Design review of a minibinder for ATP phosphoribosyltransferase

The target is ATP phosphoribosyltransferase.

Target sequence: METLSLLLPKGRLQDKVLELLKAVGLSFHFGARSYRPASSDPEISAKILKPQNIASLVALGRHDIGFVGHDWIRELGLDGEDSDLVELRDLGFNPVRIVAAAPDHLVKDGKLSVDGTVVVASEYEKLASEYLAKQSFQSKLVKTFGATEALPPEDADLIIDNTSTGATLASNRLIIIDELLRSTTRLVCHRGVLENPAQKDKLDRMLMLIDSVLAARSKVMVEMNVDRDHLDHLLNELPSMMAPTVSPLSKDAGYAVKVVANAPDIPDLLPRFKEAGGRDILVYRLEKIVP

Starting binder sequence: SEKEREAKELIALLEKMAEVIEKMLQEAKAAGDIDLFYQILDVRDDVKEILQLARASVNNLDEAQALYEKLMKDMDLDIKKEILRRMS

This is the structural model for those sequences.
């Protein structure tokens, strides 16, 4: 008997979401019916949908939790305090920008140069309308269903679309002229889940595990040995994230020092540790951190 | 050209598929089957994307065909069978 109904995103958000859920012990089997994968947890049911439909169904209370980009939460007007969709976590996955972009021959000094009414194409009707209302040019908005970057110059003068690296915009000879919004993957629930004790308890356990995976993702464990007379110098070189573990080595051979560090800092830290007397330096990944 | 013929054939196929899907959406809505409705809505939006792409330029034909093949591979088997049944 299920306690939580979960909506999983199709498309660009899916892989990171499934990877995260697997790391917390929740896996899915995609058989011939790929939109309703079998869950490894009998208390959780799952469906696959586009992110914008996830936001709608969670807000309606038809499903309990879901993963959706911030862009669609904003587009659908579900980000207010009175919304039935509650944003539980910013996962930081799949960062994109929602931008206004146009063919290079229509852009002059970073601004759109079009005679007459500007034809604008976008999947994001609300975000686009709000942006266009602030512009000095007249416009006509055309709703799209993906592949918006393929429409200029023949079918649109301006697009409002998401982009990550800008590679697809560049390959279509489109220049970014404005940025409307930044978006990452969000974990959301229906408000009623937080008011149901059994559902809230299940969700809180899931959130603790999710938080532990996210906390560990940019972190490594560093272990090294150091002689007694260099210990204080080495300790002064350690990052101040968490207190280090210092343990005597057998046969009075010095100390083992163990500390958590940010993975991006390691190229700078390892030479400093070695200079400070650290030896036998090991760096290894962490699966989870529970404070 | 051959690509123009293939594009017109794909467009005609997708137009017929879109008509069938709209009727299926109306039926799901009338039945109050909200989960089926949104599942069919995902398919409708994919068909519209492919159709939009194919209509925009014959140069998009290879991409449109790849998206069509992916749609047919990934689509729920029961929905796919029903669409194909109504199109025949």
């Amino acid at each position: 008997m299920e306690t939580l109904s979960l909506l999983l995103p199709k498309g660009r958000l899916q892989d990171k979401v499934l990877e995260l859920l697997k790391a917390v012990g929740l896996s899915f089997h995609f058989g011939a019916r790929s939109y309703r994968p079998a869950s490894s947890d009998p208390e959780i049911s799952a469906k696959i949908l586009k992110p914008q439909n996830i936001a709608s169904l969670v807000a309606l209370g038809r499903h309990d939790i879901g993963f959706v980009g911030h862009d669609w939460i904003r587009e659908l007007g579900l980000d207010g305090e009175d919304s039935d969709l509650v944003e539980l976590r910013d996962l930081g996955f799949n960062p994109v920008r929602i931008v206004a972009a146009a063919p290079d021959h229509l852009v002059k000094d970073g601004k759109l140069s079009v005679d007459g009414t500007v034809v604008v194409a976008s999947e994001y009707e609300k975000l686009a309308s709000e942006y266009l209302a602030k512009q000095s040019f007249q416009s006509k908005l055309v709703k799209t269903f993906g592949a918006t970057e393929a429409l200029p110059p023949e079918d649109a003068d301006l697009i409002i679309d998401n982009t990550s690296t800008g590679a697809t915009l560049a390959s279509n000879r489109l220049i970014i002229i404005d940025e409307l919004l930044r978006s990452t993957t969000r974990l959301v629930c229906h408000r009623g889940v937080l008011e149901n004790p059994a559902q809230k308890d299940k969700l809180d356990r899931m959130l603790m595990l999710i938080d532990s995976v996210l906390a560990a993702r940019s972190k490594v464990m560093v272990e090294m040995n150091v002689d007694r007379d260099h210990l204080d110098h080495l300790l002064n070189e350690l990052p101040s994230m968490m207190a280090p573990t210092v343990s005597p080595l057998s046969k009075d051979a010095g100390y083992a020092v163990k500390v958590v560090a940010n993975a991006p800092d390691i190229p700078d830290l390892l030479p400093r540790f070695k200079e400070a007397g650290g030896r036998d330096i090991l760096v290894y990944r962490l699966e989870k951190i529970v404070p | 050209s051959e690509k123009e013929r293939e594009a017109k054939e794909l467009i005609a196929l997708l137009e017929k598929m879109a008509e069938v899907i709209e009727k299926m959406l109306q039926e799901a809505k009338a039945a109050g089957d909200i989960d089926l409705f949104y599942q069919i809505l995902d398919v409708r939006d994919d068909v519209k994307e492919i159709l939009q792409l194919a209509r925009a330029s014959v140069n998009n034909l290879d991409e449109a065909q790849a998206l069509y093949e992916k749609l047919m591979k990934d689509m729920d088997l029961d929905i796919k069978k029903e669409i194909l049944r109504r199109m025949s």

All structures and binding effects described here are computed rather than measured.

The Asp74Lys variant's affinity for the target is estimated to be far lower than that of its parent, the starting design. Binder Asp74, in helix 3, makes a backbone hydrogen bond to target Ser34, while the variant cannot be placed reliably. Target Arg33 and Arg36 share that loop and may repel the new positive charge. The edit is dropped.

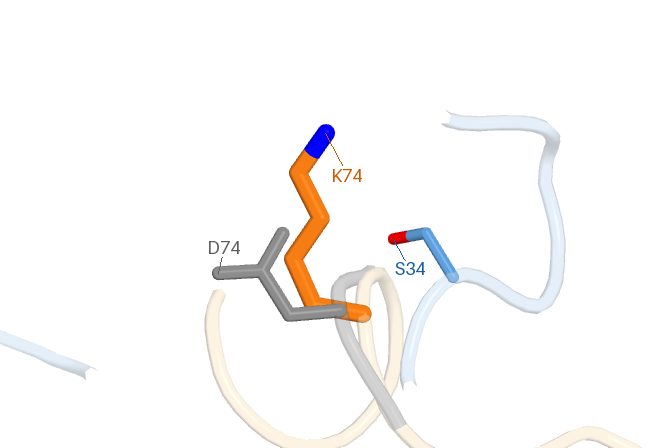
Asp74Lys beside target Ser34, with the old side chain in gray, the new one in orange and the target in blue. Each close-up shows one of several predicted models, with close polar atoms joined by dashes; the text counts only contacts that most of the models share.

The Lys48Gln variant is predicted to be about as good a binder as the parent. Both side chains rest against target Phe145 from helix 2, suggesting that this contact needs no charge. Elsewhere, binder Gln39 loses its hydrogen bond to target Tyr35. The parent stands.

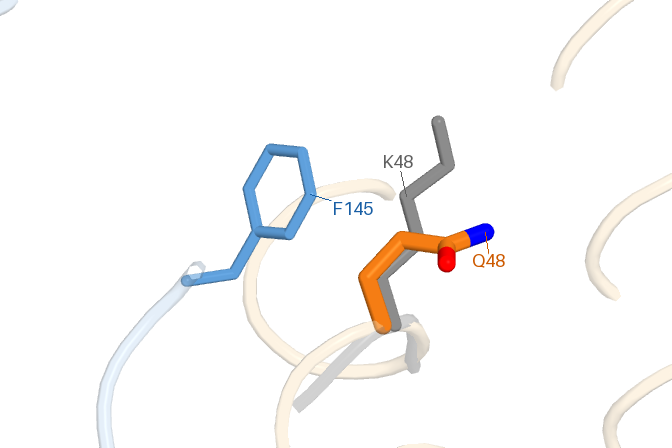
Lys48Gln with target Phe145.

Bearing Asp45Glu, the binder is expected to bind less strongly. Asp45, in helix 2, also lies against target Phe145, and the variant has no dependable pose. Since the charge is unchanged, the extra methylene may simply not fit. Asp45 stays.

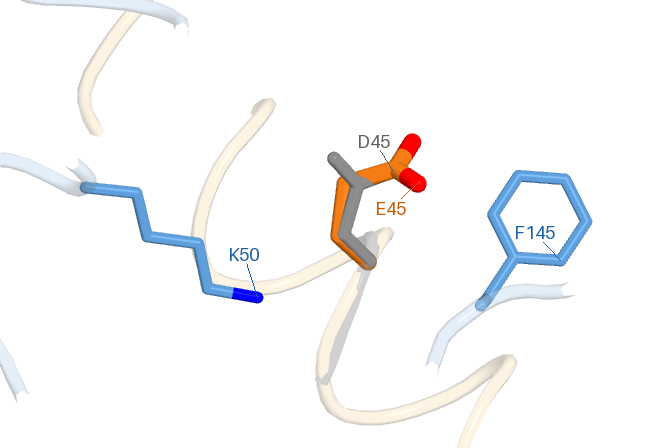
Asp45Glu with target Lys50 and Phe145.

With Tyr38Asn, the modelled complex appears far less stable than the parent's. The tyrosine reaches from helix 2 to target Asn53, Ser56 and Leu57, and without it the binder's placement is uncertain. Small, polar asparagine probably covers this partly nonpolar surface poorly. The edit is set aside.

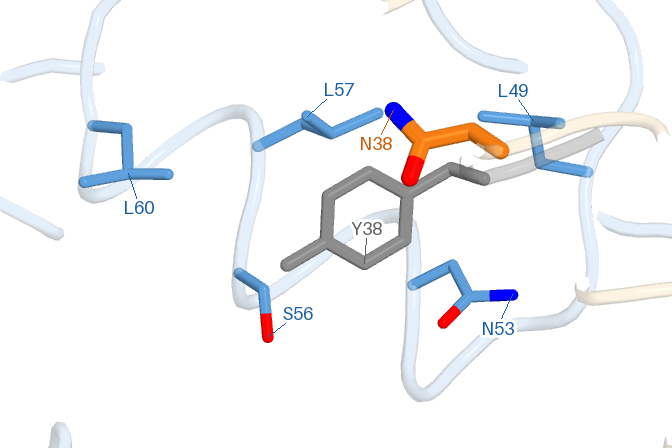
Tyr38Asn with target Leu49, Asn53, Ser56, Leu57 and Leu60.

The estimated affinity of the Asp78Gln variant is close to the parent's. This helix 4 residue gives up a salt bridge to target Arg33 and finds no lasting partner, and binder Gln39 loses its hydrogen bond to target Tyr35. Gains elsewhere may compensate: binder Asp35 pairs with target Arg62, and binder Gln52 hydrogen-bonds to the backbone of target Ala147. The parent is retained.

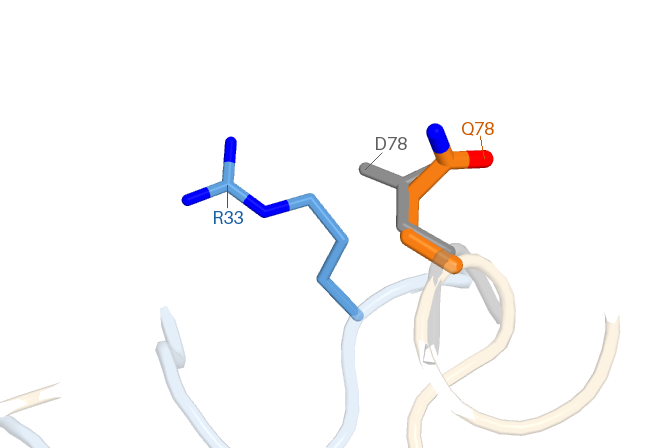
Asp78Gln with target Arg33.

The variant combining Leu53Val and Ala56Leu, both in helix 2, is predicted to bind about as well as the parent. Leu53 only grazes target Ala147 and Ala150, and valine grazes Ala147 alone. Ala56 hardly reaches target Leu151 and Asp155, whereas leucine sits against Ala150 and Asp155. Binder Asp35 gains packing with target His63, but binder Glu49 loses its hold on target Ala147. These shifts may cancel, and neither edit is kept.

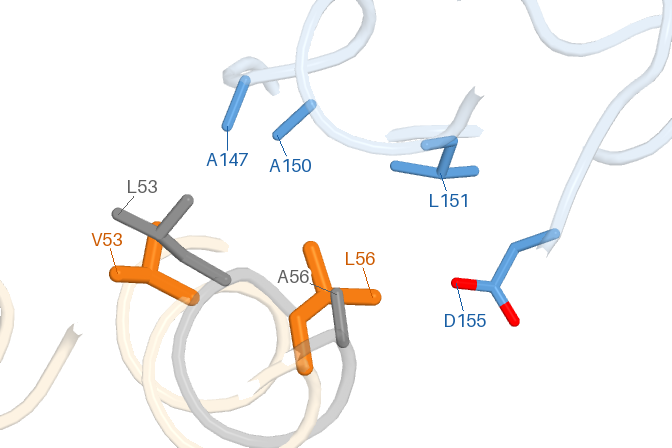
Leu53Val and Ala56Leu with target Ala147, Ala150, Leu151 and Asp155.

Bearing Ala56Arg, the binder is computed to bind less strongly. Alanine's light contact with target Leu151 and Asp155 gives way to an unresolved binding mode. Arginine could in principle pair with that aspartate, but it may be too long or too costly to desolvate here. Ala56 remains.

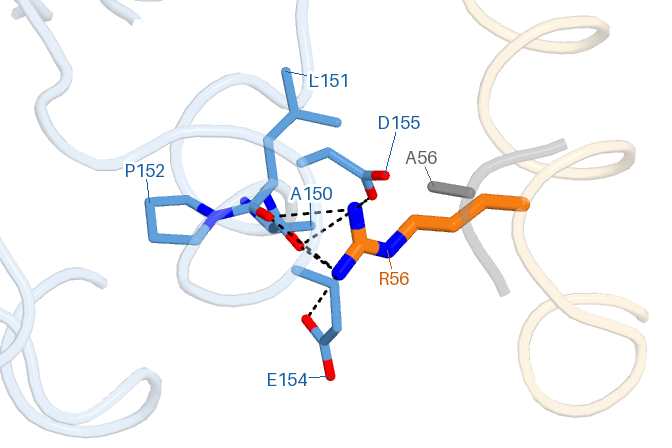
Ala56Arg with target Ala150, Leu151, Pro152, Glu154 and Asp155.

With Glu49Asp, the predicted complex appears less stable than the parent's. Glu49, in helix 2, lies along target Phe145, Gly146 and Ala147 and hydrogen-bonds to the Ala147 backbone. The variant yields no trustworthy pose, but the shorter acid plausibly falls short of that bond. The edit is dropped.

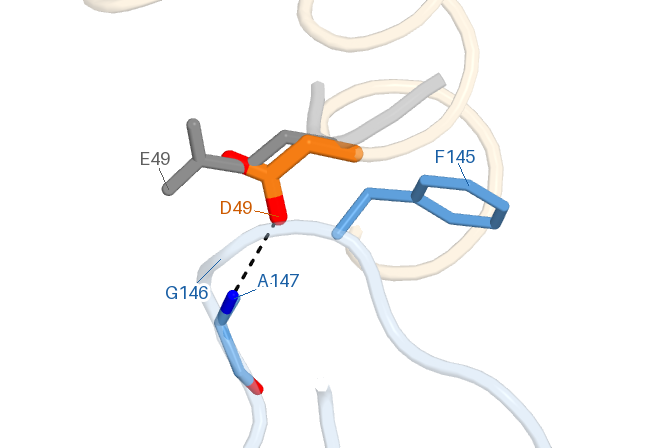
Glu49Asp with target Phe145, Gly146 and Ala147.

The Asp74Leu variant's affinity is estimated to be near the parent's. The backbone hydrogen bond to target Ser34 survives. At target Ala147, binder Gln52 gains a hydrogen bond to the backbone while binder Glu49 loses packing. The acid at position 74 thus seems dispensable, which points to the added positive charge as the trouble with lysine. The parent stands.

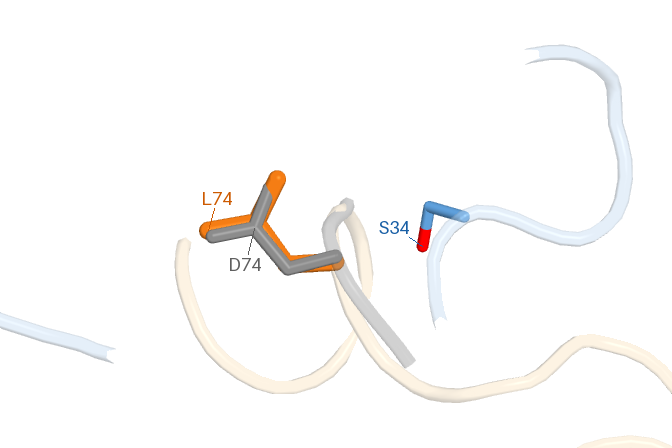
Asp74Leu with target Ser34.

The variant with Gln39Met and Asp42Met, both in helix 2, is predicted to be a better binder than the parent. Gln39 touches and hydrogen-bonds to target Tyr35, while Met39 spreads across Tyr35, Arg36 and Lys47. Asp42 has a salt bridge to target Lys10 and hydrogen bonds to Asn53 and the Lys50 backbone. Met42 instead nestles among target Lys10, Tyr35, Ile48, Leu49 and Lys50.

Binder Val43 also meets target Tyr35, binder Asp76 pairs with target Arg36, and binder Leu77 bonds backbone to backbone with target Ala32, although binder Tyr38 leaves target Ser56. Flexible nonpolar side chains seem to suit this patch, where even the lysines offer hydrocarbon stems. Neither edit can be credited alone, and both are carried forward.

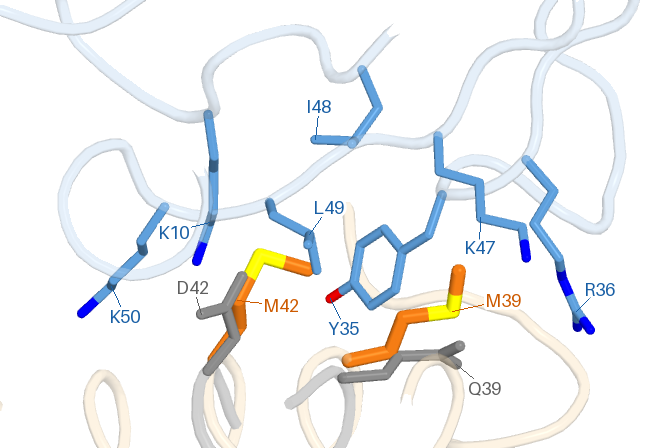
Gln39Met and Asp42Met with target Lys10, Tyr35, Arg36 and Lys47 through Lys50.

Bearing Glu63Arg, the binder is expected to bind far more strongly than its methionine-containing parent. Glu63, in helix 3, has no persistent target contact, whereas arginine forms a salt bridge with target Glu149. The reversal likely turns repulsion into attraction. Binder Asp45 also gains packing against target Lys50, and binder Gln52 a hydrogen bond to the backbone of target Ala147. This variant becomes the parent.

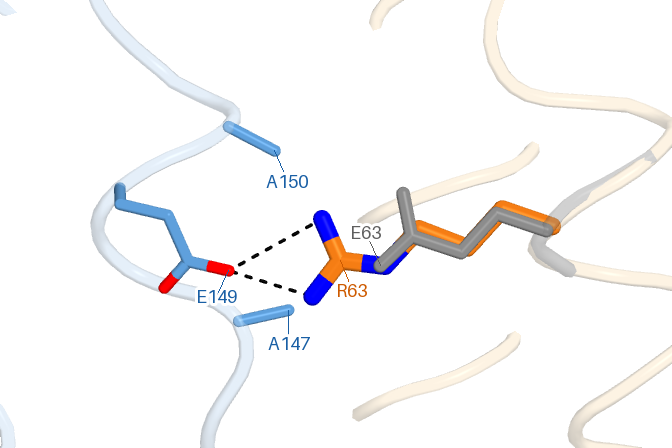
Glu63Arg with target Ala147, Glu149 and Ala150.

With Asp45Tyr, the modelled complex appears far less stable. In this parent, Asp45 fits against target Lys50 and Phe145 and forms a salt bridge with the lysine. No reliable arrangement emerges for tyrosine, which removes the charge and probably crowds the site. The edit is discarded.

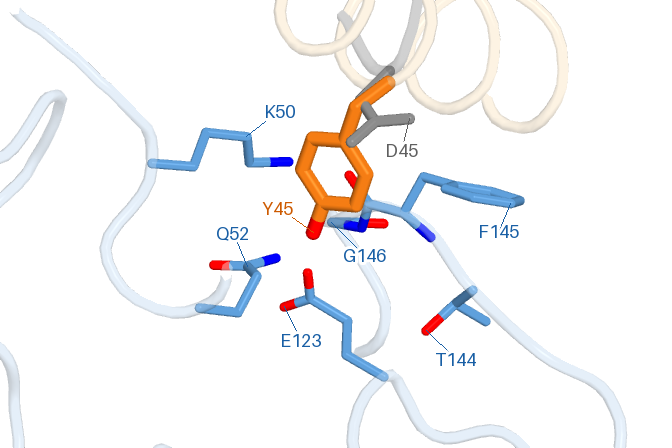
Asp45Tyr laid onto the parent's pose, with target residues including Lys50, Thr144, Phe145 and Gly146.

For Leu36Trp together with Tyr38Val, the estimated affinity is close to the parent's. Position 36, in helix 2, makes no sustained target contact with either side chain. Val38 keeps target Leu49 and Asn53 but loses Leu57, which binder Ile34 picks up. Binder Asp76 gains a hydrogen bond to the backbone of target Tyr35, while binder Met39 and Asp45 lose packing against target Lys47 and Lys50, respectively. Set beside asparagine, valine suggests that nonpolar character matters more than a ring at position 38, though the different parent and second edit blur the comparison. Neither edit is kept.

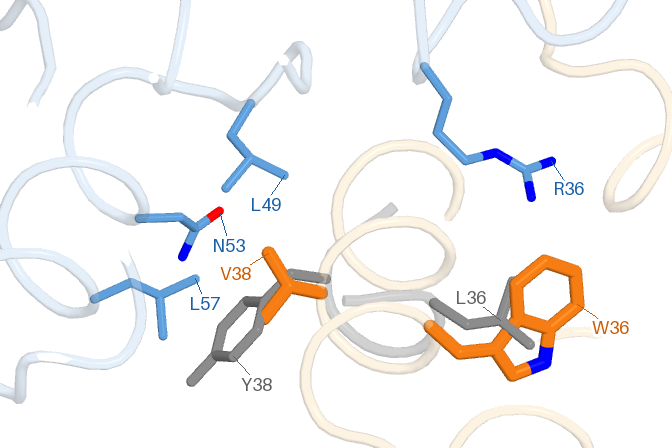
Leu36Trp and Tyr38Val with target Arg36, Leu49, Asn53 and Leu57.

The Lys48Phe variant is predicted to be a better binder than the parent. Target Phe145 is the partner before and after, so the contacts alone do not explain the gain. An aromatic ring may pack against it more favorably than lysine or glutamine can. The edit is carried forward.

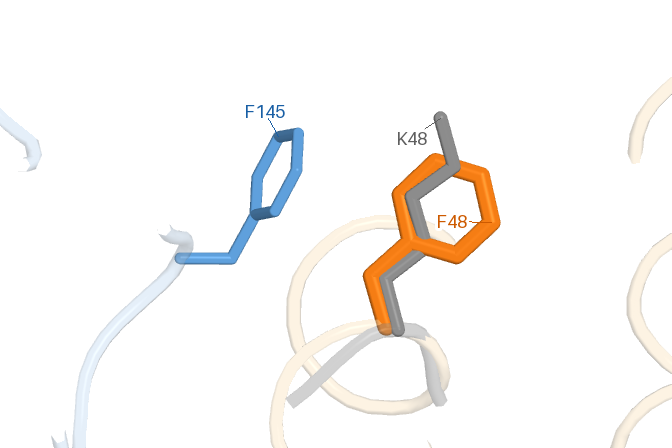
Lys48Phe with target Phe145.

Bearing Asp45Val and Leu77Ile, the binder is computed to bind far less strongly. In the parent, Asp45 engages target Lys50 and Phe145, and Leu77, in helix 4, touches target Ala32 and shares a backbone hydrogen bond with it. The variant's pose is uncertain. Valine cannot form the salt bridge, and both new residues are beta-branched, which helices tend to disfavor. Either edit or both could be responsible, and neither is adopted.

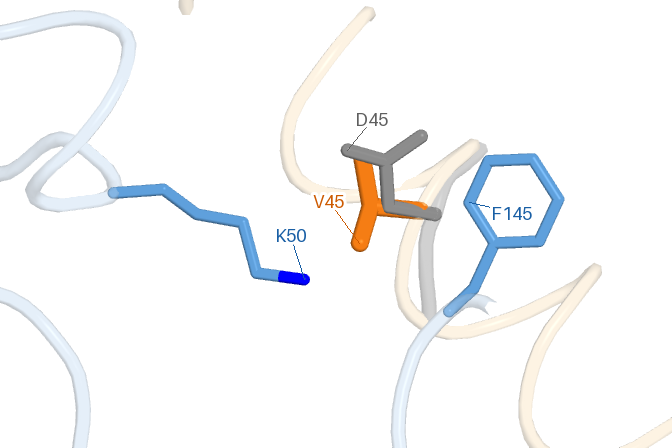
Asp45Val laid onto the parent's pose, with target Lys50 and Phe145.

The best design overall carries Gln39Met, Asp42Met, Lys48Phe and Glu63Arg. It has a confidently modelled interface and is predicted to bind far better than the start.

Final binder sequence: SEKEREAKELIALLEKMAEVIEKMLQEAKAAGDIDLFYMILMVRDDVFEILQLARASVNNLDRAQALYEKLMKDMDLDIKKEILRRMS

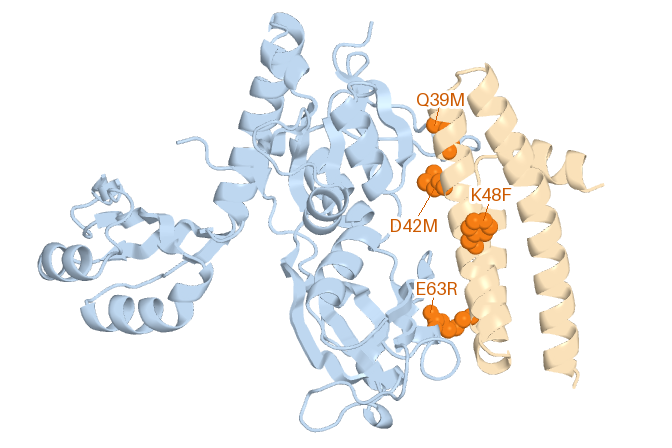
The whole final complex, with the target pale blue, the binder pale orange and side chains that differ from the start as orange spheres.

The predictions favor an interface carried by binder helix 2, with methionines at 39 and 42 together covering target Tyr35 and Lys47 through Lys50, a side chain with nonpolar surface at 38, and an aromatic ring at 48 against target Phe145. The favored polar residues are Asp45 beside target Lys50, Glu49 and Gln52 along the backbone of target Phe145 through Ala147, and Arg63 reaching from helix 3 to target Glu149. Binder Asp35 and Asp46 keep salt bridges to target Lys47 and Lys10, and binder residues 74 to 79 line the target loop from Ala32 to Arg36, although the acids at 74 and 78 each appear replaceable. The predictions argue against lysine at 74, arginine at 56, asparagine at 38, a shorter acid at 49 and a larger side chain at 45.